The target was a YCII-related domain-containing protein from Actinomycetota.

Target sequence: MKYVILIHSNPQPWGHPTTDYIPEQQALPKADSDRMTAEFEQILTEMSENGELEGGQALGDPTSARLYRWAGGKPIATDGPYAEAKEHLAGFFLINVASQERAEEIVAKFSGPGETVELRPIWEG

Starting nanobody, numbered sequentially along the chain: QLQLVESGGGLVQAGGSMRLSCAASRNELFQYMGWHRQAPGKQRELVAKISFRSRTYADSVKGRFTISRDNTKNTVYLQMNSLKVEDTAVYYCAAVVALTNTLYWGQGTQVTVSS

Computed backbone of the complex, before any changes:
Amino acid sequence: MKYVILIHSNPQPWGHPTTDYIPEQQALPKADSDRMTAEFEQILTEMSENGELEGGQALGDPTSARLYRWAGGKPIATDGPYAEAKEHLAGFFLINVASQERAEEIVAKFSGPGETVELRPIWEG
Amino acid sequence: QLQLVESGGGLVQAGGSMRLSCAASRNELFQYMGWHRQAPGKQRELVAKISFRSRTYADSVKGRFTISRDNTKNTVYLQMNSLKVEDTAVYYCAAVVALTNTLYWGQGTQVTVSS
């Protein structure tokens, strides 16, 4: 079963890893931050070993995006971001897992305070 | 094969600064990129690493060293400030490719801090 994991975030300034630039993450007690880091590193290693991770990318600043809209029979380019929003797409991961339960376990360990992690099934056909 | 190429090492006086660079030979999804060091007569130790969600530093370098990544150039940097004689070592770039969980090492670059 294939999913995309979408990281919606508002790091200030824009940068990666996003968690270094999010006040709610910066405010975590050290013990909580260390535990979350260890859990993420562990599940990422498991995903790699099981062939569950297929790809992913970190994305640049939304203000550097170009938008193309159809007008007058042709595409017209304007500068981003796409929409006024508190969070913007910061990155994604492509996964292939045996069950939805496994996908949800992974997403929970990719998540943290101050950003939104979306699990979306891949359209198969 | 993926190759990691370090640059920027050399001789520096204590209290000085130096920046190391490590370029990967191709664009990969890296679980981690980072730096280890080996001083004469000691075991290789982690100095700093950067992942999708965090930066991690050895206690001995916190506040003095900063790791950063430029994904557009497949390059990781180590900014070393307030250098001490104890920082003298060969510094090795390391990277783990996420899709294969495979660890790669660079050839190492010498950093010598004189008093």

All structures and binding outcomes described here came from computation, not from experiment.

## Step 1: I50Q/R55H

The CDR2 substitutions I50Q/R55H ranked worse than the starting design. Binder I50 and R55 had both rested against target P17, and R55 had also formed a salt bridge with target D20 and hydrogen bonds to Y21 and the H16 backbone. The variant could not be placed reliably on the target. Glutamine is more polar than isoleucine, and histidine is shorter than arginine and mostly uncharged, so either could have disturbed this patch.

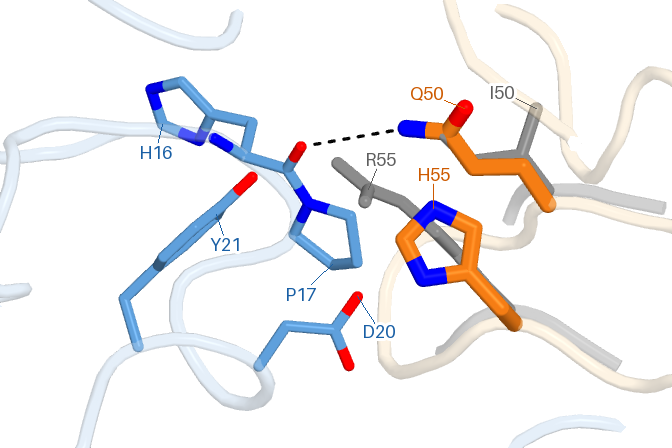
I50Q/R55H beside target H16, P17, D20 and Y21, with old side chains in gray, new ones in orange and target residues in blue. Dashes in these pictures mark polar contacts in a single prediction; the text follows the consensus of the predictions, so the two can differ.

## Step 2: L29I

L29I, in CDR1, sharply reduced predicted binding. The leucine had lain against target L53, G55 and G56, whereas the isoleucine variant had no dependable binding mode. Glycines leave a strand's backbone exposed, and fitting such a surface may depend on exact shape: isoleucine is similarly hydrophobic but branches closer to its own backbone.

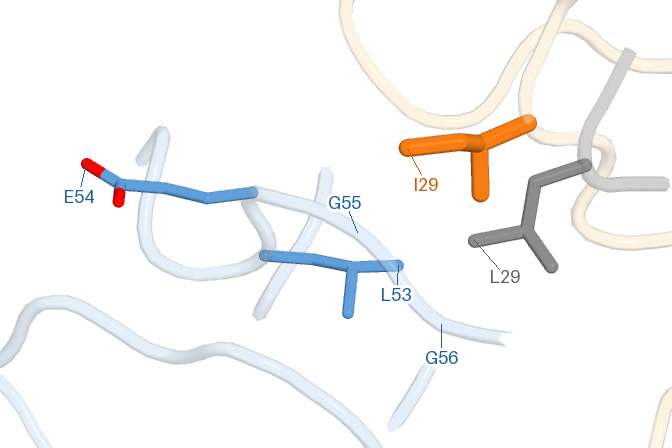
L29I with target L53, E54, G55 and G56.

## Step 3: S51M

With S51M in CDR2, computed binding went down steeply. The serine had only grazed target P17, so there was little direct contact to lose, yet the model could no longer settle on a complex. A plausible reading is that this position had too little room for a long side chain.

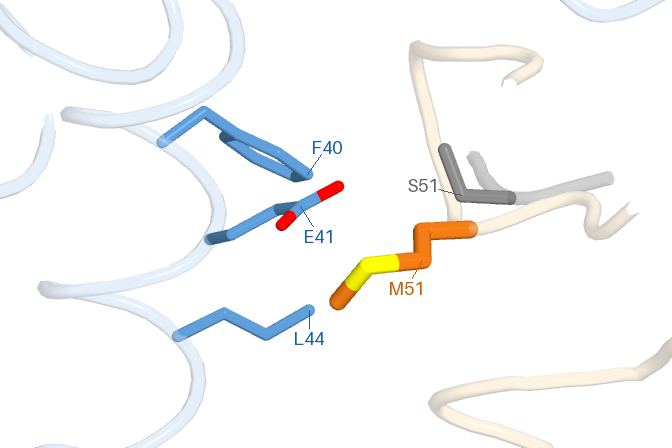
S51M with target F40, E41 and L44.

## Step 4: R53E/L99R

R53E/L99R ranked far worse than the starting design. Binder R53 had formed a salt bridge with target E115, packed against F40 and hydrogen-bonded to T19 and the F110 backbone, while binder L99 in CDR3 had leaned on target L53 and E54. No trustworthy pose emerged for the variant. A glutamate near target E115 would be expected to repel it, although that effect could not be separated from the new charge at binder position 99.

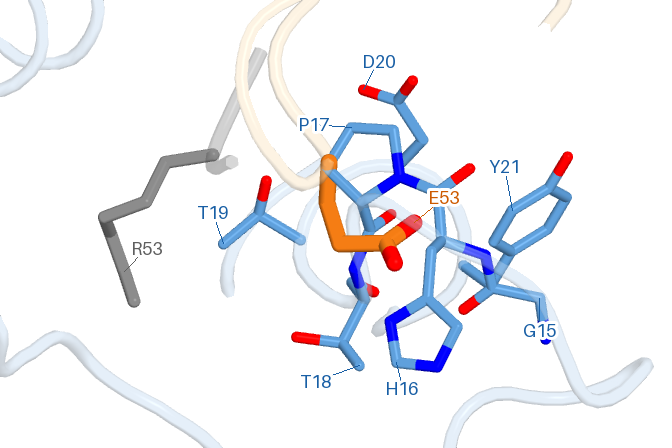
R53E laid onto the earlier design's pose, with target residues G15 through Y21.

## Step 5: Y32K/L99Y

The Y32K/L99Y variant was much less likely to bind, by the model, and the starting design remained the best so far. Binder Y32 had made no consistent target contact, whereas L99 had met target L53 and E54. The new contacts could not be established. Tyrosine may have been too bulky for the leucine's site, or lysine may have unsettled CDR1 from within.

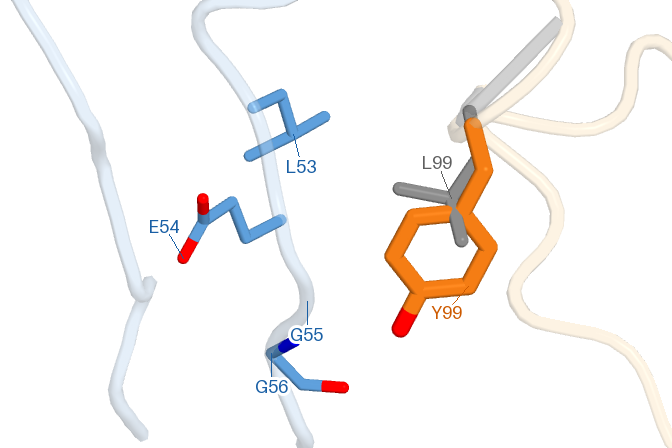
L99Y superimposed on the earlier design's pose, with target L53 through G56.

## Step 6: F52L/R55T

F52L/R55T was predicted to boost binding greatly, and both substitutions were carried forward. Binder L52 kept the phenylalanine's contacts with target F40 and F93, though not with L44. Binder T55 replaced the arginine's broad network with a hydrogen bond to target D20. Elsewhere, binder R53 gained packing against target T37 but lost its salt bridge to E115, and binder L29 lost contact with target G55.

The contacts alone did not explain so large a gain. The smaller side chains may have let CDR2 seat with less strain, but neither was tested alone.

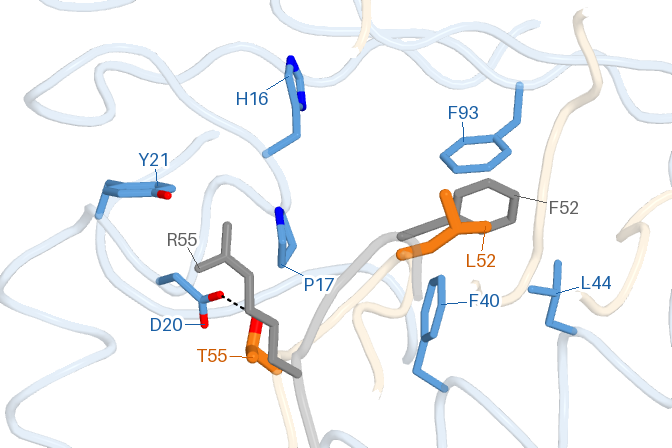
F52L/R55T with target P17, D20, Y21, F40, L44 and F93.

## Step 7: T55R/N101S

Predicted binding was reduced by T55R/N101S relative to the best design so far. The restored arginine exchanged threonine's hydrogen bond for packing and a salt bridge with target D20, and it also bonded to Y21. Binder N101 had only brushed target T45, S48 and E49, and serine stayed similarly marginal. The richer contacts at position 55 thus brought no net benefit, consistent with a preference for threonine, although N101S may have contributed.

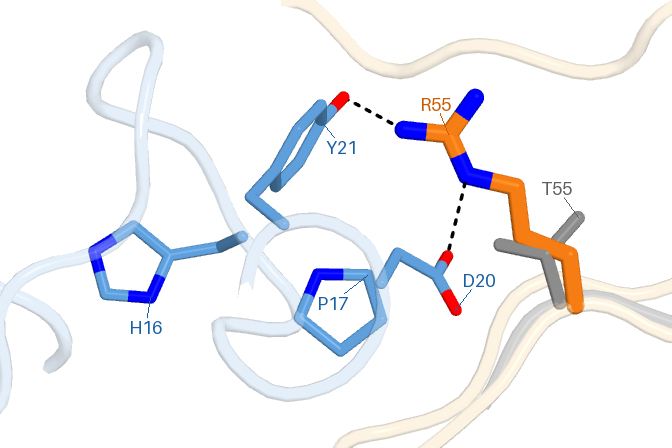
T55R with target H16, P17, D20 and Y21.

## Step 8: Q31S/L99K

Q31S/L99K left predicted binding essentially unchanged and was not retained. Shortening binder Q31 weakened its contact with target L44. Binder K99 gave up target L53 but still lay against E54, and binder residues 99 and 101 both gained backbone hydrogen bonds to target S48. The salt bridge from binder K49 to target E41 disappeared. Gains and losses may have balanced, with lysine's aliphatic stem partly standing in for leucine.

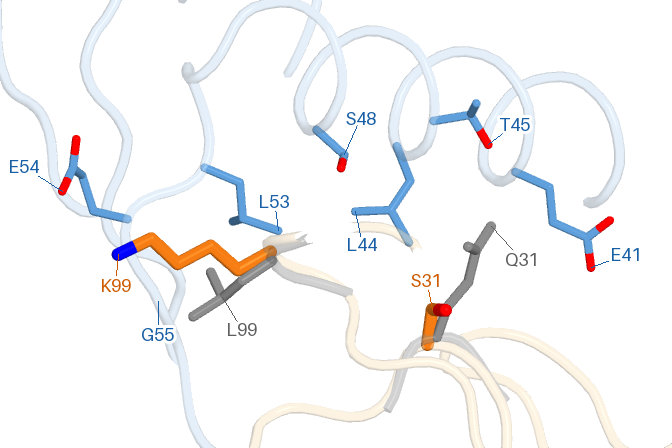
Q31S/L99K with target E41, L44, S48, L53 and E54.

## Step 9: K49H/T55Q

Computed binding fell a long way with K49H/T55Q. Binder K49 had paired with target E41, and binder T55 had hydrogen-bonded to target D20, but the variant's position on the target was uncertain. Histidine would poorly replace lysine's reach and charge, and glutamine would hold its polar group farther out than threonine. Either acidic target residue might therefore have lost its partner.

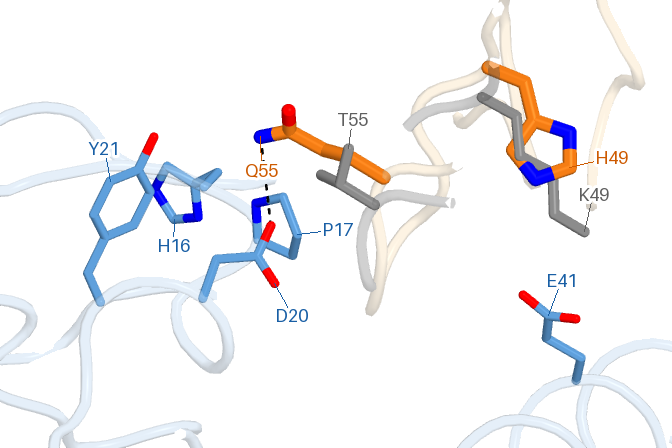
K49H/T55Q with target H16, P17, D20, Y21 and E41.

## Step 10: S51R/A98V

S51R/A98V ranked far below the best design so far. Binder S51 had lightly touched target P17 and E41, and binder A98 had made a backbone hydrogen bond to target S48. No reliable complex was obtained. Both substitutions added bulk where the chains probably approached closely. Crowding by arginine would agree with the S51M result, although valine could also have been responsible.

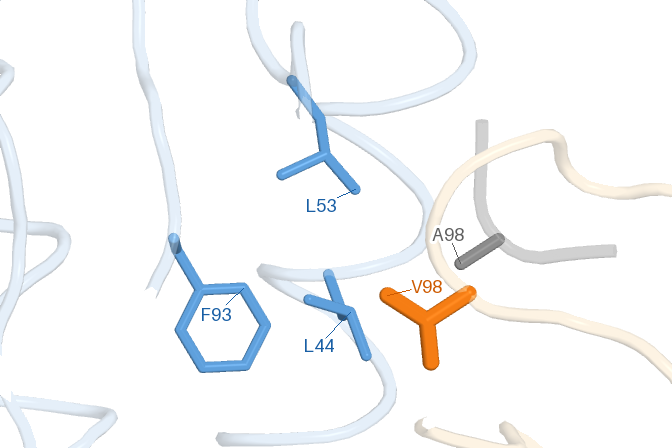
A98V with target L44, L53 and F93.

## Step 11: S51G/T100D

S51G/T100D improved predicted binding and became the best design so far. Binder G51 still only skimmed target P17, and binder D100 just reached target S48, where threonine had made no steady contact. The clearer changes lay elsewhere: binder L29 regained target G55, and binder R53 recovered its salt bridge to target E115 while leaving T37. Glycine's small size and backbone freedom may have let CDR2 adjust, but the aspartate's share of the gain was unknown.

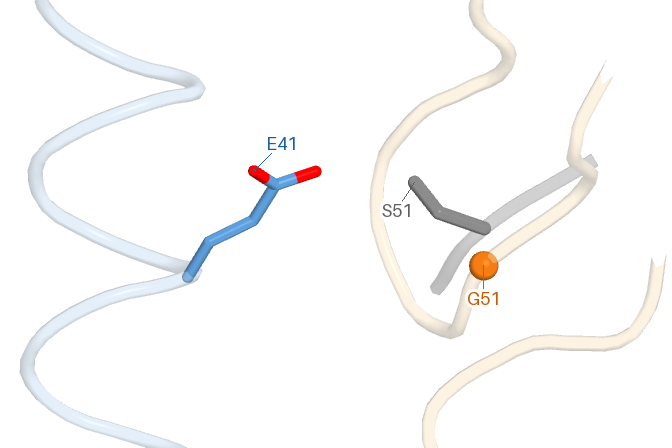
S51G with target E41.

## Step 12: T55W/A98Q

T55W/A98Q was predicted to diminish binding severely. Binder T55 had hydrogen-bonded to target D20, and binder A98 had made a backbone hydrogen bond to target S48. Neither interaction could be assessed in the variant, which lacked a convincing pose. As in step 10, two small residues were enlarged together, suggesting crowding without showing where it arose.

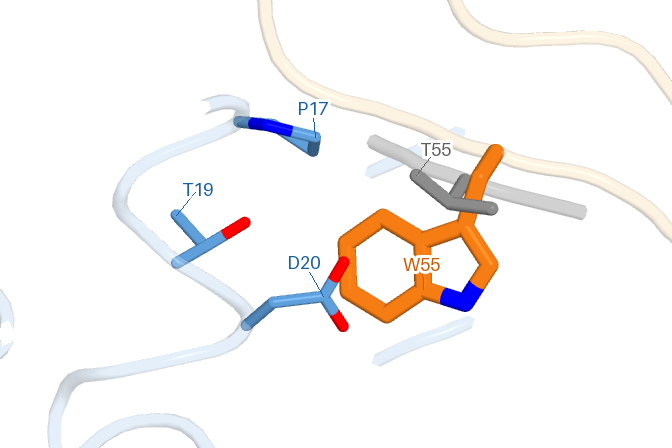
T55W with target P17, T19 and D20.

## Step 13: S54Y

The single substitution S54Y ranked better and was carried forward. Serine at this CDR2 position had packed only against target T37, whereas tyrosine kept that contact and extended to T19, M36 and F40. The aromatic ring probably covered a largely nonpolar surface that serine was too short to reach. Because nothing else was substituted, the gain could be assigned to this residue.

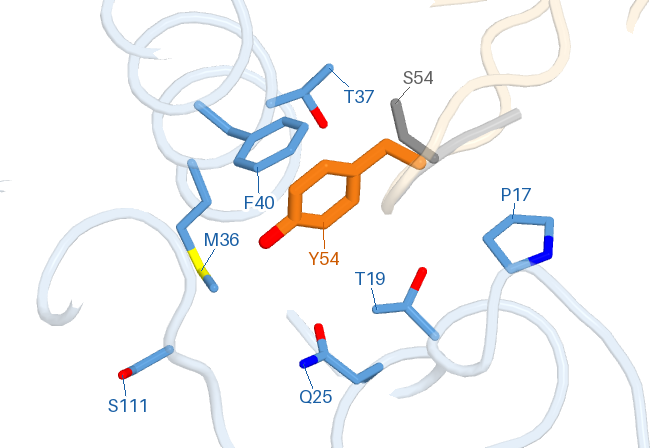
S54Y with target residues including T19, M36, T37 and F40.

## Step 14: L52V/R53L

By the model, L52V/R53L was less likely to bind than the best design so far. The shorter V52 retained target F40 and F93 but lost L44, which binder L52 had by then come to contact. Binder L53 kept the backbone hydrogen bond to target T19 and packed against F40 and F110. However, it lacked arginine's contact with target I7, its hydrogen bonds to T18 and the F110 backbone, and its salt bridge to E115. Hydrophobic packing apparently did not make up for the combined losses.

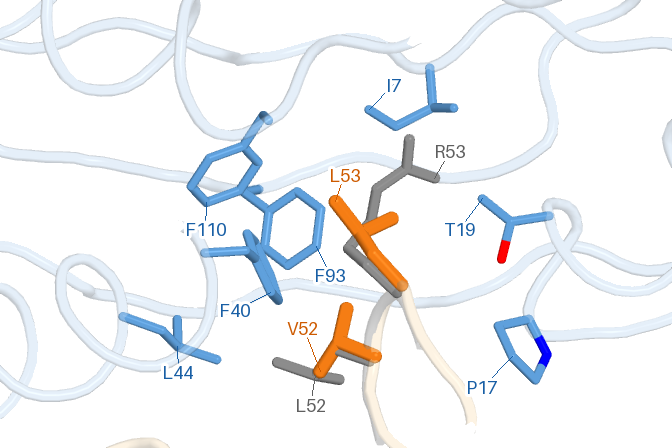
L52V/R53L with target I7, T19, F40, L44, F93 and F110.

## Step 15: R53N

R53N alone greatly reduced predicted binding. Asparagine preserved the backbone hydrogen bond to target T19 and the packing against F40, but the links to I7, T18, F110 and E115 were gone. Neighbouring binder Y54 also lost target T19 and M36. Arginine's length and charged tip therefore seemed both to anchor the loop and to help position the tyrosine.

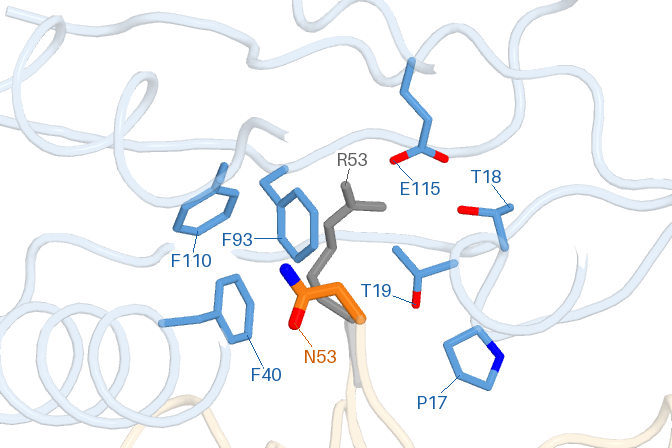
R53N with target T18, T19, F40, F110 and E115.

## Step 16: L52M/T55W

With L52M/T55W, the design ranked far worse. Methionine met the same target residues as leucine, namely F40, L44 and F93. Tryptophan spread over target P17, D20 and Y21 but did not keep threonine's hydrogen bond to D20. Binder R53 also lost its bond to target T18, and binder N101 its packing against target T45. Both variants containing W55 fared badly, which cast suspicion on the large ring, although it was never introduced alone.

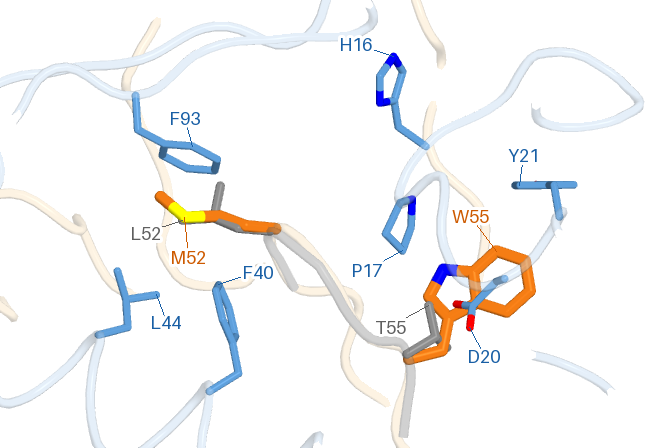
L52M/T55W with target P17, D20, Y21, F40, L44 and F93.

## Step 17: I50Y

Computed binding stayed about level with I50Y, and isoleucine was kept. Tyrosine preserved the contact with target P17 and added packing against H16 and a hydrogen bond to its backbone, while binder N101 lost its packing against target T45. This position evidently accommodated a larger side chain, but the added contacts gave no clear advantage.

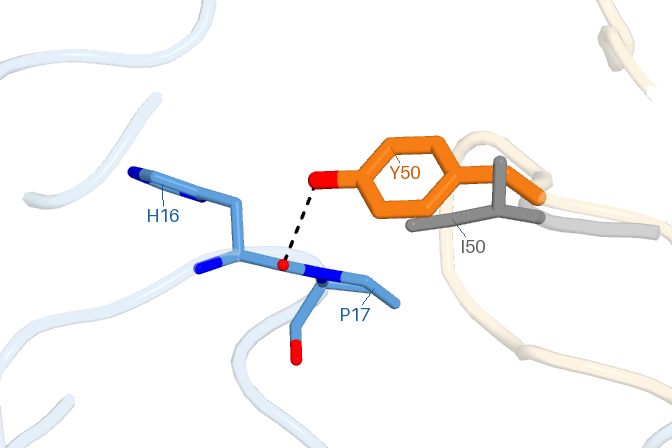
I50Y with target H16 and P17.

## Step 18: G51S/N101M

G51S/N101M lowered predicted binding and was set aside. Serine, like glycine, made only glancing contact with target P17, and it also brushed F40. Binder N101 had packed against target T45 and hydrogen-bonded to its backbone, whereas methionine lay against S48 instead. The decline could have reflected the lost polar bond, the return of a side chain at binder position 51, or both.

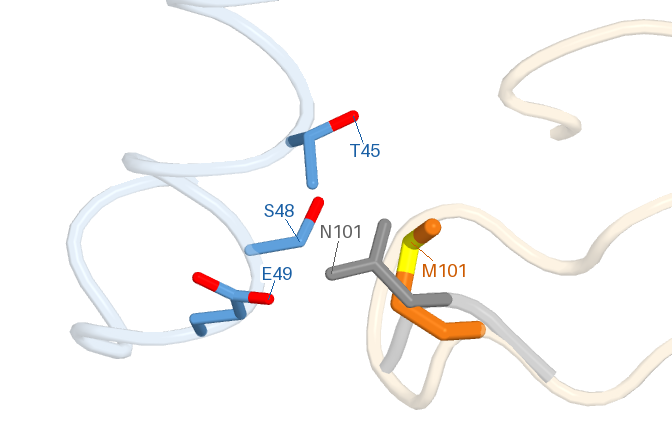
N101M with target T45, S48 and E49.

## The final design and the target's preferences

The best design overall was that of step 13, which carried S51G/F52L/S54Y/R55T/T100D. It ranked far better than the starting design, and its interface was predicted with confidence.

Final sequence: QLQLVESGGGLVQAGGSMRLSCAASRNELFQYMGWHRQAPGKQRELVAKIGLRYTTYADSVKGRFTISRDNTKNTVYLQMNSLKVEDTAVYYCAAVVALDNTLYWGQGTQVTVSS

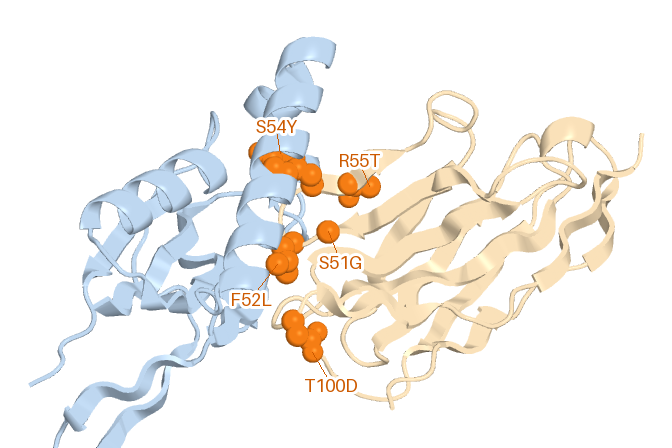
The whole final complex, with the target in pale blue, the binder in pale orange and side chains that differ from the start as orange spheres.

The predictions favored an interface centred on CDR2, with binder residues 52 to 54 gathered around target F40. The clearest evidence supported arginine at 53, reaching target E115, and tyrosine at 54, covering target T19, M36, T37 and F40. Paired substitutions pointed, less certainly, to leucine at 52 against the hydrophobic patch of target F40, L44 and F93, to glycine at 51, and to threonine at 55 beside target D20. Binder K49 supplied a positive partner for target E41, and either isoleucine or tyrosine at 50 served against target P17.

Outside CDR2, the favored binder laid L29 on target G55 and G56, Q31 against target L44, and L99 against target L53 and E54. A small A98 and a polar N101 formed hydrogen bonds with the target helix at S48 and T45, respectively. Binder D100 accompanied a gain but had no clear role at the interface.

The predictions argued against isoleucine at binder position 29, against shortening R53 or reversing its charge, and against bulk at 51. Larger residues at 55 and 98, and arginine or tyrosine at 99, were also disfavored, although only in paired substitutions. Added bulk improved predicted binding at position 54, where there was apparently more target surface to cover, but extra contacts elsewhere did not reliably do so.